# Designing a minibinder against an aminoglycoside phosphotransferase domain

The target was an aminoglycoside phosphotransferase domain-containing protein from a Chloroflexota bacterium, and the sequence used may cover just one domain. The site was a β-sheet surface, with an accessible strand from Thr6 to Val12 introduced here simply as its edge.

Target sequence: MSWAGTVWRLAVADRTVFVKRAADLAGERDRLAWLEGSWPVPEVIGFFHEADDDWLVTHAVLGVPMFHESVGWDPVQVANKLGQILRKLHATEATDCPFGVKKPGHVLIHGDYCLPNVLVHRGELSGLVDVGGAGLGNPEADLAAGVWTLQYNYGKGFGSAFLDAYGWPPMTEQALEKLRRKYAR

Starting binder, 63 residues: MEEVWTFELDPDRSRPTLRDEIEKKLEESNKSEEDYRAAFIAINAIIDVFYGEDGPLTISRVR

Here is the predicted structure of the unmutated complex.
């Protein structure tokens, strides 16, 4: 799920807090709480309702988005790491997950698996953010977002590396574009 | 361009309270009344996270 409200960043020294305001954030709060034991996600430190909106307050996670200049990766390295991380996420045992739809072929998905939402520190995954759509779902949802975000940031040519690192069968360029369009819908 | 507000925190010195400084800066920021109220409510709810810290507090709107 993309942004649906206003977000502020407050920082002093090495402490950073995010404050998010939107009409309905209870689902994201609950997903953050559930994921915290298994995946690096922002810690919820506040949640309240005021002025007809929900307010969600979290500690920042360590790291920067994986496409950030300071990480020093070229687009192929980014595509490979993005795929490797997603392979592990989708392989997570999540039989007790209360979110999404449980059925054959569904796995634990991020729900908006784009480069700004995947943080790294010292070359390793340090955070998954914007998890309001996380839960049991079709793996193709995250694959579509991954192909889309790589093309948006780097142009065509990196979706195949991403799918290969994930372990998905090779796709023609036409199939890859069809997959990418599912995110934009 | 993202707007950034910076406040110098000093728990040991006589100066306007952090809340008052933040409020004044928000009023000066050319934000809508609704955004000002929302940010003020949020900051008051979490001000204790930052209380006692030294150095600049930065506040910026992500989107």
């Amino acid at each position: 799920m993309s942004w649906a409200g206003t977000v502020w960043r407050l920082a002093v020294a090495d402490r950073t807090v995010f404050v998010k305001r939107a009409a309905d954030l209870a689902g994201e709060r609950d997903r953050l709480a559930w994921l915290e034991g298994s995946w690096p996600v922002p810690e919820v430190i506040g949640f309240f309702h005021e002025a007809d909106d929900d307010w969600l307050v979290t500690h920042a996670v360590l790291g920067v988005p994986m496409f950030h200049e300071s990480v020093g990766w070229d687009p192929v390295q980014v595509a490979n790491k993005l795929g490797q991380i997603l392979r592990k996420l989708h392989a997570t045992e999540a039989t007790d997950c209360p979110f999404g739809v449980k059925k054959p072929g569904h796995v634990l998905i991020h729900g908006d698996y784009c480069l700004p939402n995947v943080l790294v520190h010292r070359g390793e995954l340090s955070g998954l953010v914007d998890v309001g759509g996380a839960g049991l779902g079709n793996p193709e949802a995250d694959l579509a977002a991954g192909v889309w975000t790589l093309q948006y940031n780097y142009g065509k040519g990196f979706g195949s590396a991403f799918l290969d690192a994930y372990g998905w069968p090779p796709m023609t360029e036409q199939a890859l574009e069809k997959l990418r369009r599912k995110y934009a819908r | 361009m993202e707007e950034v507000w910076t406040f110098e925190l000093d728990p040991d010195r006589s100066r306007p309270t952090l809340r008052d400084e933040i409020e004044k800066k928000l009023e000066e920021s050319n934000k809508s009344e609704e955004d000002y109220r929302a940010a003020f409510i949020a900051i008051n709810a979490i001000i204790d996270v930052f209380y006692g810290e030294d150095g600049p507090l930065t506040i910026s709107r992500v989107r």

The starting binder paired its second strand with the target's backbone at Val7, Arg9 and Ala11. Its second helix lay across target Leu10, Val17, Phe48, Trp55 and Val57. All structures and outcomes described here came from computational models, with no experiment behind them. Each round mutated the parent sequence, meaning the best design up to that point.

## Round 1

Ala38 to Lys, Ala45 to Thr, Leu57 to Glu and Ser60 to Arg together gave a poorer predicted binder, with no reliable pose. Binder residues 38, 45 and 57 had rested on target Trp55, Phe48 and Val12, respectively. Polar groups may have suited these greasy surfaces badly, though no single mutation could be blamed. The starting design remained the parent sequence.

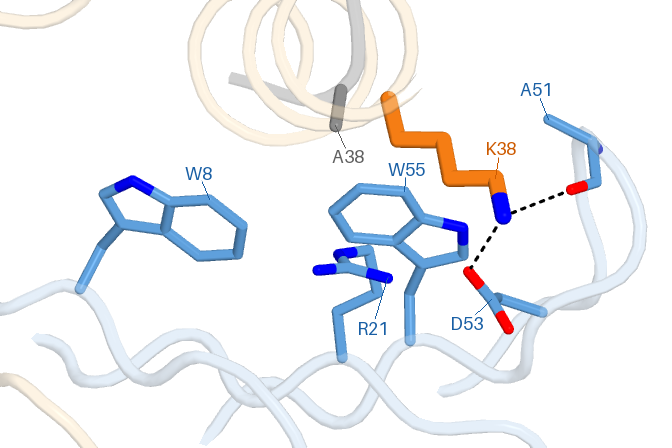
Ala38 to Lys near target Trp8, Arg21, Asp53 and Trp55, with the old side chain gray, the new one orange and target residues blue. Throughout, dashed lines are the polar contacts of just the one model drawn; the text goes by what most predictions agree on, which may be fewer bonds.

## Round 2

Ser60 to Glu left predicted binding about the same. This binder strand position kept its backbone hydrogen bond to target Arg9 and added a salt bridge to it. Exposed ion pairs often gain little because water competes for both charges, which may have applied here. The mutation was not kept.

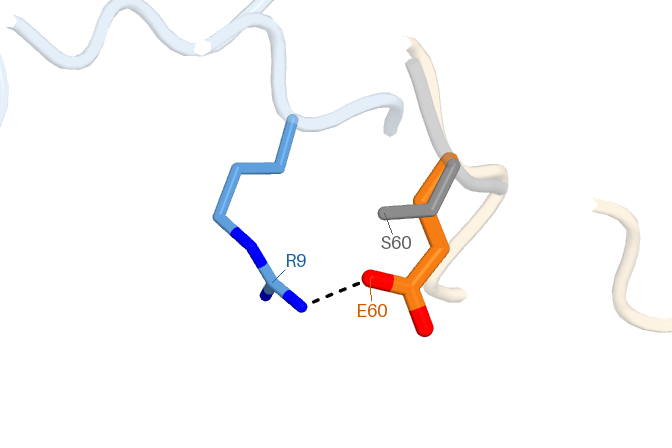
Ser60 to Glu beside target Arg9.

## Round 3

With Ala42 to Thr and Val62 to Ile, the design was predicted to bind better. In the binder's helix, Thr42 still rested on target Trp55. In its strand, Ile62 kept the backbone bond to target Val7 and contacts with Val7, Trp8 and Arg9, but left Phe18. Binder Leu57 also reached target Leu10. Slightly larger side chains may have fitted more snugly, but their contributions were not separated. Both entered the parent sequence.

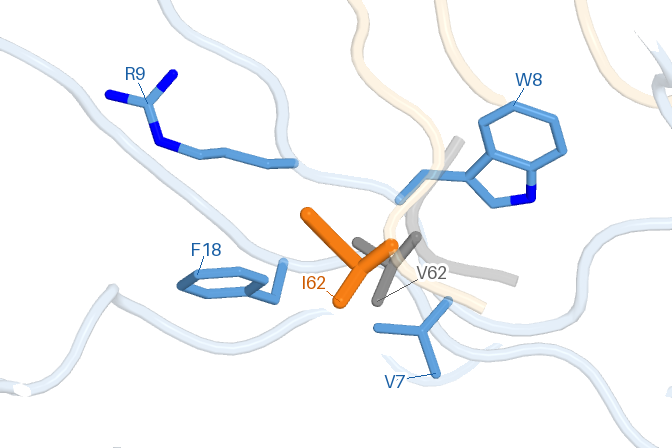
Val62 to Ile among target Val7, Trp8, Arg9 and Phe18.

## Round 4

Tyr36 to Lys made a poorer predicted binder. Neither side chain at this helix position touched the target consistently, and the only addition was binder Asp35 against target Trp3. The contacts did not explain the decline, and Tyr36 stayed.

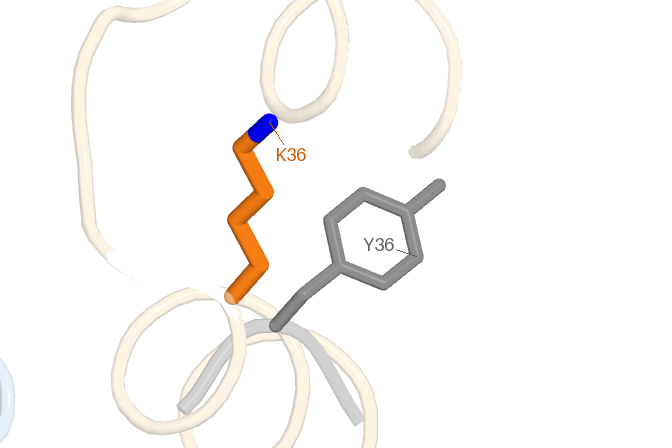
Tyr36 to Lys, with the old binder laid onto the new pose and no target residue close enough to draw.

## Round 5

The combination of Glu3 to Ser, Ala39 to His, Gly55 to Arg and Pro56 to Ile was predicted to bind much worse and could not be placed with confidence. Binder Glu3 and Ala39 had lacked steady contacts, while Gly55 and Pro56 only grazed the target near Val12. Glycine and proline have unusual backbone preferences, so replacing them may have distorted the turn into the pairing strand. All four were dropped.

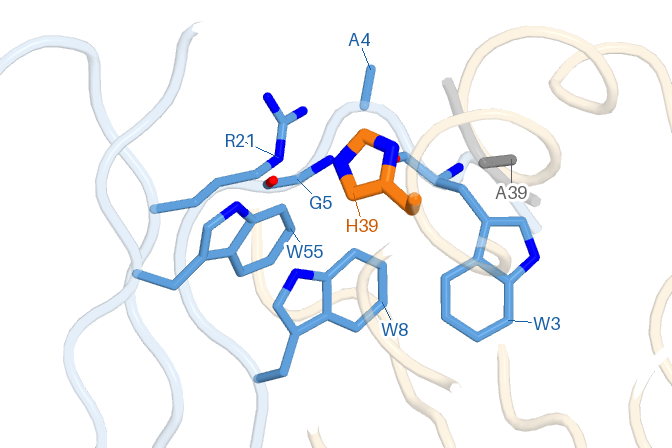
Ala39 to His laid onto the earlier design's pose, near target Trp3, Trp8, Arg21 and Trp55.

## Round 6

Pro11 to Leu with Arg61 to Phe produced a far poorer predicted binder, without a dependable pose. Binder Pro11 sat in a loop with no lasting target contact, whereas Arg61 had lain against target Trp8. Either an altered loop or the loss of that arginine could have been responsible. Neither mutation was retained.

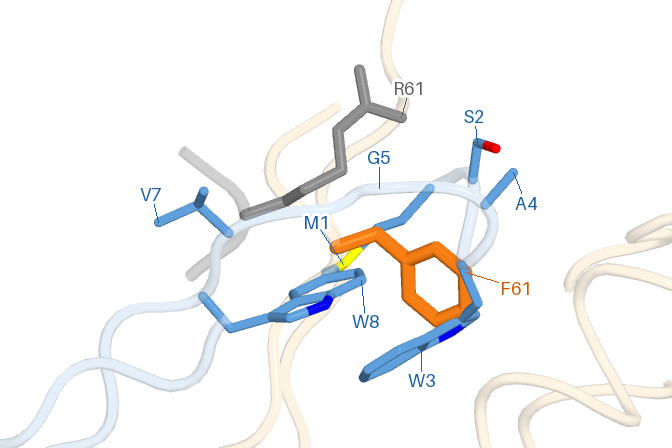
Arg61 to Phe laid onto the earlier design's pose, near target Trp3, Val7 and Trp8.

## Round 7

After Gly55 to Ala and Leu57 to Val, the design was predicted to bind far worse, and its placement was uncertain. Binder Leu57 had covered target Leu10 and Ala11, which a shorter valine might not reach. Alanine might also have strained the glycine-containing loop beside target Val12. The parent sequence was unchanged.

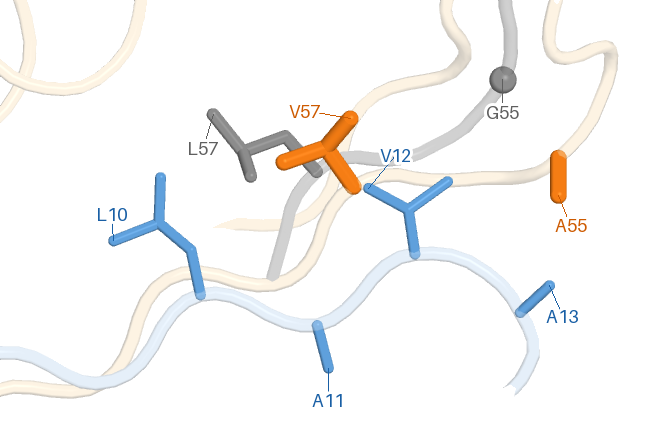
Leu57 to Val and Gly55 to Ala beside target Leu10, Ala11, Val12 and Ala13.

## Round 8

Trp5 to Ile, Ala45 to Lys, Arg61 to Glu and Ile62 to Phe yielded a much poorer predicted binder with no settled pose. Binder Trp5 had made no steady target contact, but Ala45 had faced target Phe48, Arg61 had faced Trp8, and Ile62 had paired with Val7. Burying a lysine or disturbing the strand's end were both plausible causes. The set was discarded.

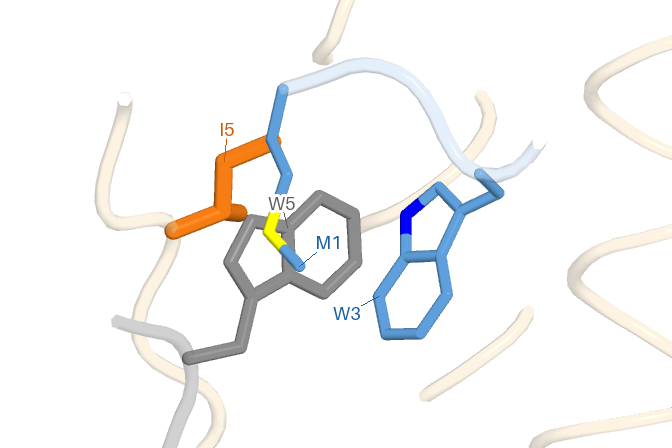
Trp5 to Ile laid onto the earlier design's pose, near target Met1 and Trp3.

## Round 9

Asp20 to Glu, Ala45 to Val, Glu53 to Met and Ile59 to Phe made a far better predicted binder. Binder Val45 added target Ile45 to its Phe48 contact, and Phe59 spanned target Trp8 as well as Leu10. Met53, in the loop, stayed on target Val12 and traded a salt bridge with Arg15 for packing against it. Binder Glu20, in the first helix, had no steady contact.

Elsewhere, binder Glu34 gained a hydrogen bond to target Thr6 and contact with Trp8, while Ile62 left Trp8. Fuller nonpolar coverage of the sheet probably helped, although no mutation was tested alone. All four joined the parent sequence.

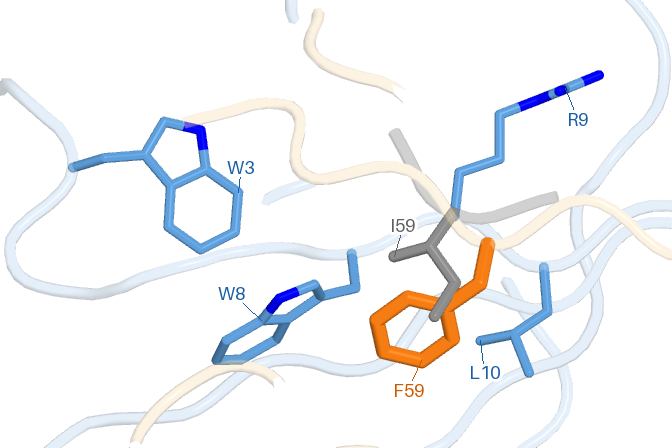
Ile59 to Phe near target Trp3, Trp8, Arg9 and Leu10.

## Round 10

Met1 to Leu was predicted to bind better. The binder's terminal methionine had only brushed target Arg9, and leucine made no steady contact. Binder Trp5 gained target Leu10 and Thr42 gained Phe48, while binder Thr58 and Arg63 each lost a hydrogen bond to the target's backbone. Any benefit therefore seemed indirect, perhaps from a small resettling of the interface. Leu1 was carried forward.

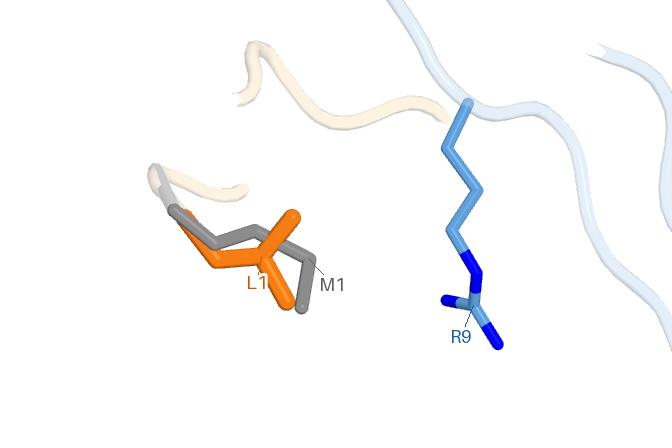
Met1 to Leu near target Arg9.

## Round 11

Together, Ala38 to Phe, Val45 to Leu, Leu57 to Phe and Thr58 to Trp were predicted to bind much worse, and no trustworthy pose emerged. Binder Ala38 had fitted against target Trp8 and Trp55, Val45 against Ile45 and Phe48, and Leu57 against Leu10 through Val12. Thr58 had paired with target Ala11. Enlarging them all may have overfilled the interface, and none was kept.

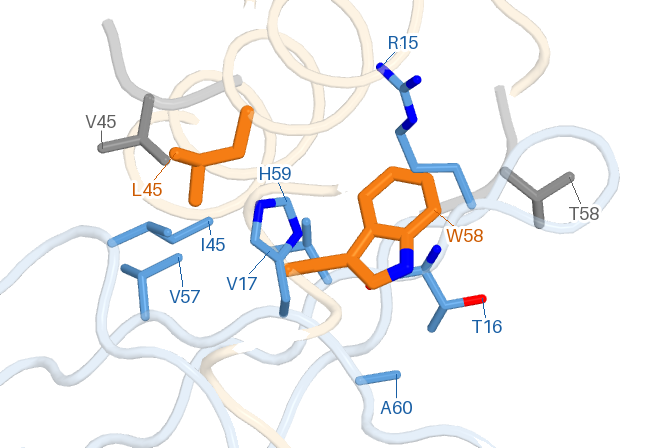
Thr58 to Trp and Val45 to Leu laid onto the earlier design's pose, near target Arg15, Val17, Ile45, Val57 and His59.

## Round 12

Ala38 to Arg, on its own, gave a far poorer predicted binder. The alanine had nestled against target Trp8 and Trp55, but arginine held no steady contact and the binder shifted. Binder Glu34 lost its salt bridge to target Arg21, and Asp35 its hydrogen bond to Trp8. New contacts at the binder's tail, including Arg63 with target Asp130, did not compensate. The space apparently required a small side chain, so Ala38 stayed.

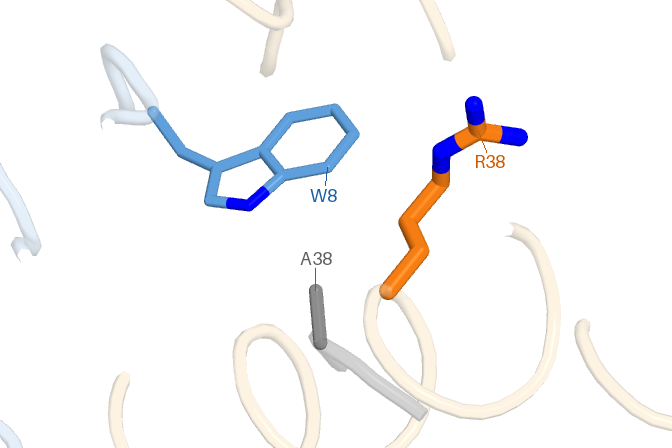
Ala38 to Arg near target Trp8, with the old binder laid onto the new pose.

## Round 13

Arg61 to Phe alone was predicted to bind far worse. Phenylalanine touched target Thr6 and Trp8 just as arginine had, yet binder Ile41 and Thr42 came away from target Phe48, and Trp5 from Leu10. Arginine's flexible chain and positive charge may have suited the tryptophan ring better. This suggested that the same mutation had contributed in round 6, and it was dropped again.

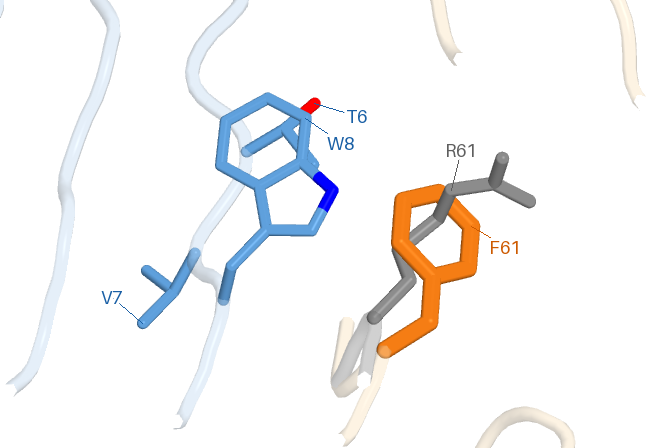
Arg61 to Phe beside target Thr6, Val7 and Trp8.

## Round 14

Pairing Ala38 to Arg with Val49 to Ile resulted in a much poorer predicted binder. The pose moved, and binder Arg38 formed a salt bridge with target Asp53 but sat close to the like-charged Arg21, which lost its pairing with binder Glu34. Binder Ile49 kept target Arg15 and Val17 while exchanging His59 for Ile45. Given round 12, the arginine could have accounted for the decline. Both were rejected.

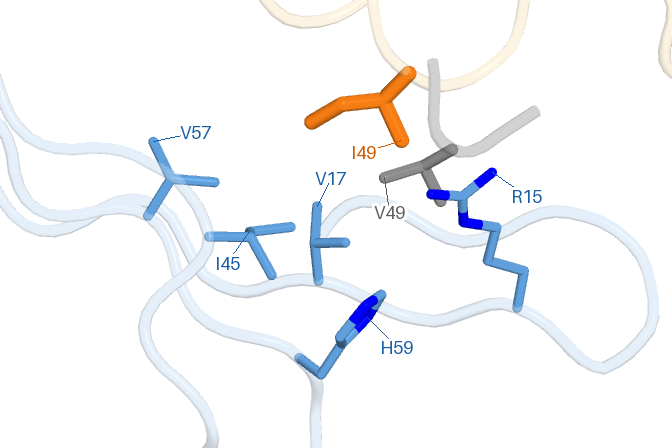
Val49 to Ile among target Arg15, Val17, Ile45, Val57 and His59.

## Round 15

Val49 to Ile with Ser60 to Glu was predicted to bind worse. Binder Ile49 again swapped target His59 for Ile45, and Glu60 kept the backbone bond to target Arg9 without a salt bridge. Binder Trp5 and Thr42 lost target Leu10 and Phe48, respectively. Because Glu60 had been neutral earlier, the larger residue 49 was the likelier cause, though the parent sequence had since changed. Neither was adopted.

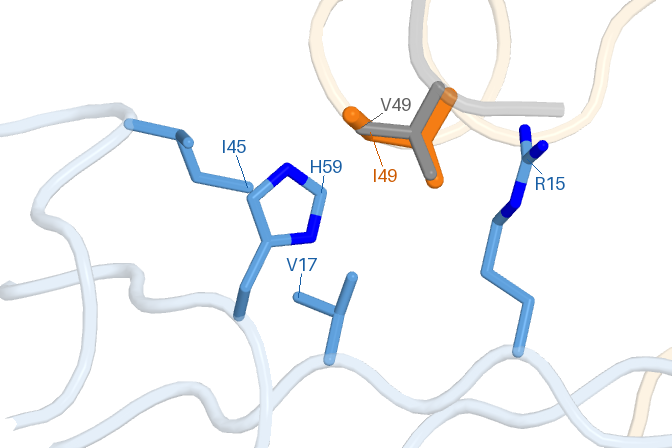
Val49 to Ile beside target Arg15, Val17, Ile45 and His59.

## Round 16

Tyr36 to Lys, now in the updated parent sequence, again made a poorer predicted binder. The position still had no steady target contact. Binder Trp5 left target Leu10, while Phe50 gained Ala11 and Arg63 regained its backbone bond to Val7. These shifts offered no clear explanation. Tyrosine may have supported the binder's own fold, and it was retained.

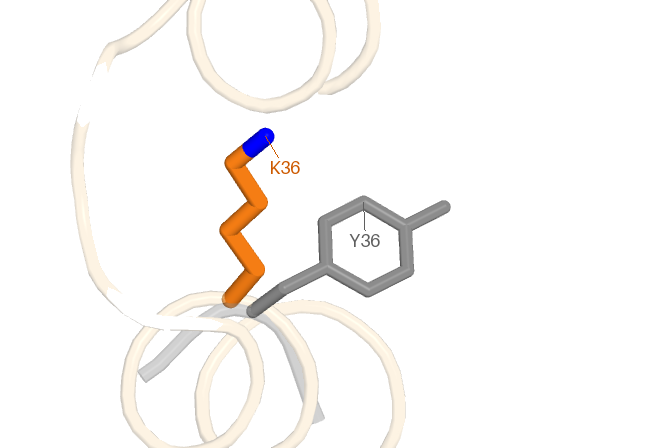
Tyr36 to Lys, with no target residue near enough to draw.

## Round 17

A design with Glu34 to Gln, Arg37 to Leu, Phe50 to Asp and Phe59 to Leu was predicted to bind much worse and had no credible pose. Binder Glu34 had formed a salt bridge with target Arg21, and Arg37 with Glu50 and Asp53. Binder Phe50 had covered target Leu10, Val12, Arg15 and Val17, and Phe59 had covered Trp8 and Leu10. Charge pairing and aromatic packing were removed together, so their costs could not be separated. The parent sequence stood.

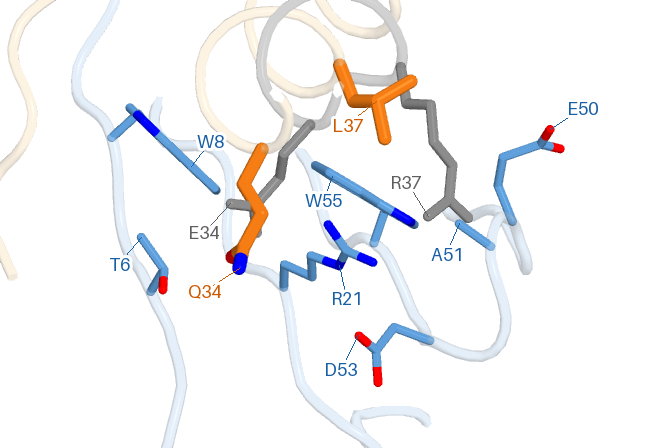
Glu34 to Gln and Arg37 to Leu near target Thr6, Trp8, Arg21, Glu50, Asp53 and Trp55.

## Round 18

Ala38 to Arg plus Ser60 to Glu was a far poorer predicted binder. Binder Glu60 formed its salt bridge with target Arg9, but Arg38 touched Trp8 without Trp55, and binder Glu34 and Asp35 lost their contacts with Trp8. As before, the long side chain probably unsettled this end of the helix. Neither mutation was kept.

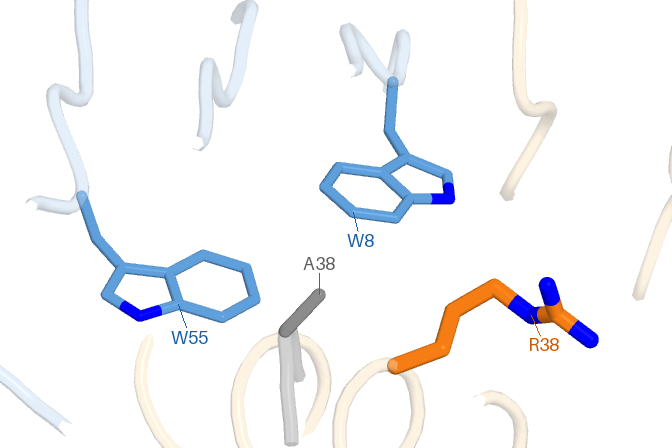
Ala38 to Arg beside target Trp8 and Trp55.

## The best design

The round 10 design was the best overall, with a confidently modelled interface and far better predicted binding than the start. It carried Met1 to Leu, Asp20 to Glu, Ala42 to Thr, Ala45 to Val, Glu53 to Met, Ile59 to Phe and Val62 to Ile.

Final sequence: LEEVWTFELDPDRSRPTLREEIEKKLEESNKSEEDYRAAFITINVIIDVFYGMDGPLTFSRIR

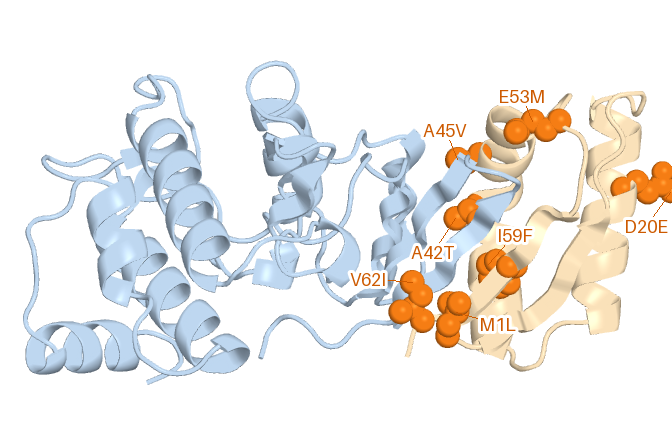
The final complex, with the target pale blue, the binder pale orange and side chains that differ from the start as orange spheres.

## What this target wanted

The predictions favored a strand paired with the target's edge and a helix seated closely on the sheet. Binder Thr58, Ser60 and Ile62 supplied the backbone bonds to target Ala11, Arg9 and Val7. Nonpolar binder residues Ile46, Phe50, Met53, Leu57 and Phe59 covered the patch around target Leu10 and Val12. Modest side chains at Ile41, Thr42 and Val45 met target Phe48, and Val49 lay against target Arg15, Val17 and His59. The favored design also matched charges, with binder Glu34 facing target Arg21 and binder Arg37 facing Glu50 and Asp53.

Single mutations gave the clearest guidance. They favored small Ala38 against target Trp8 and Trp55, arginine over phenylalanine at binder position 61 and, away from direct contact, Tyr36 and Leu1. A salt bridge from binder position 60 offered no predicted gain. Combined mutations argued more tentatively against putting charge on the nonpolar patches, enlarging several well-fitted residues at once, or replacing binder Gly55 in the turn before the pairing strand.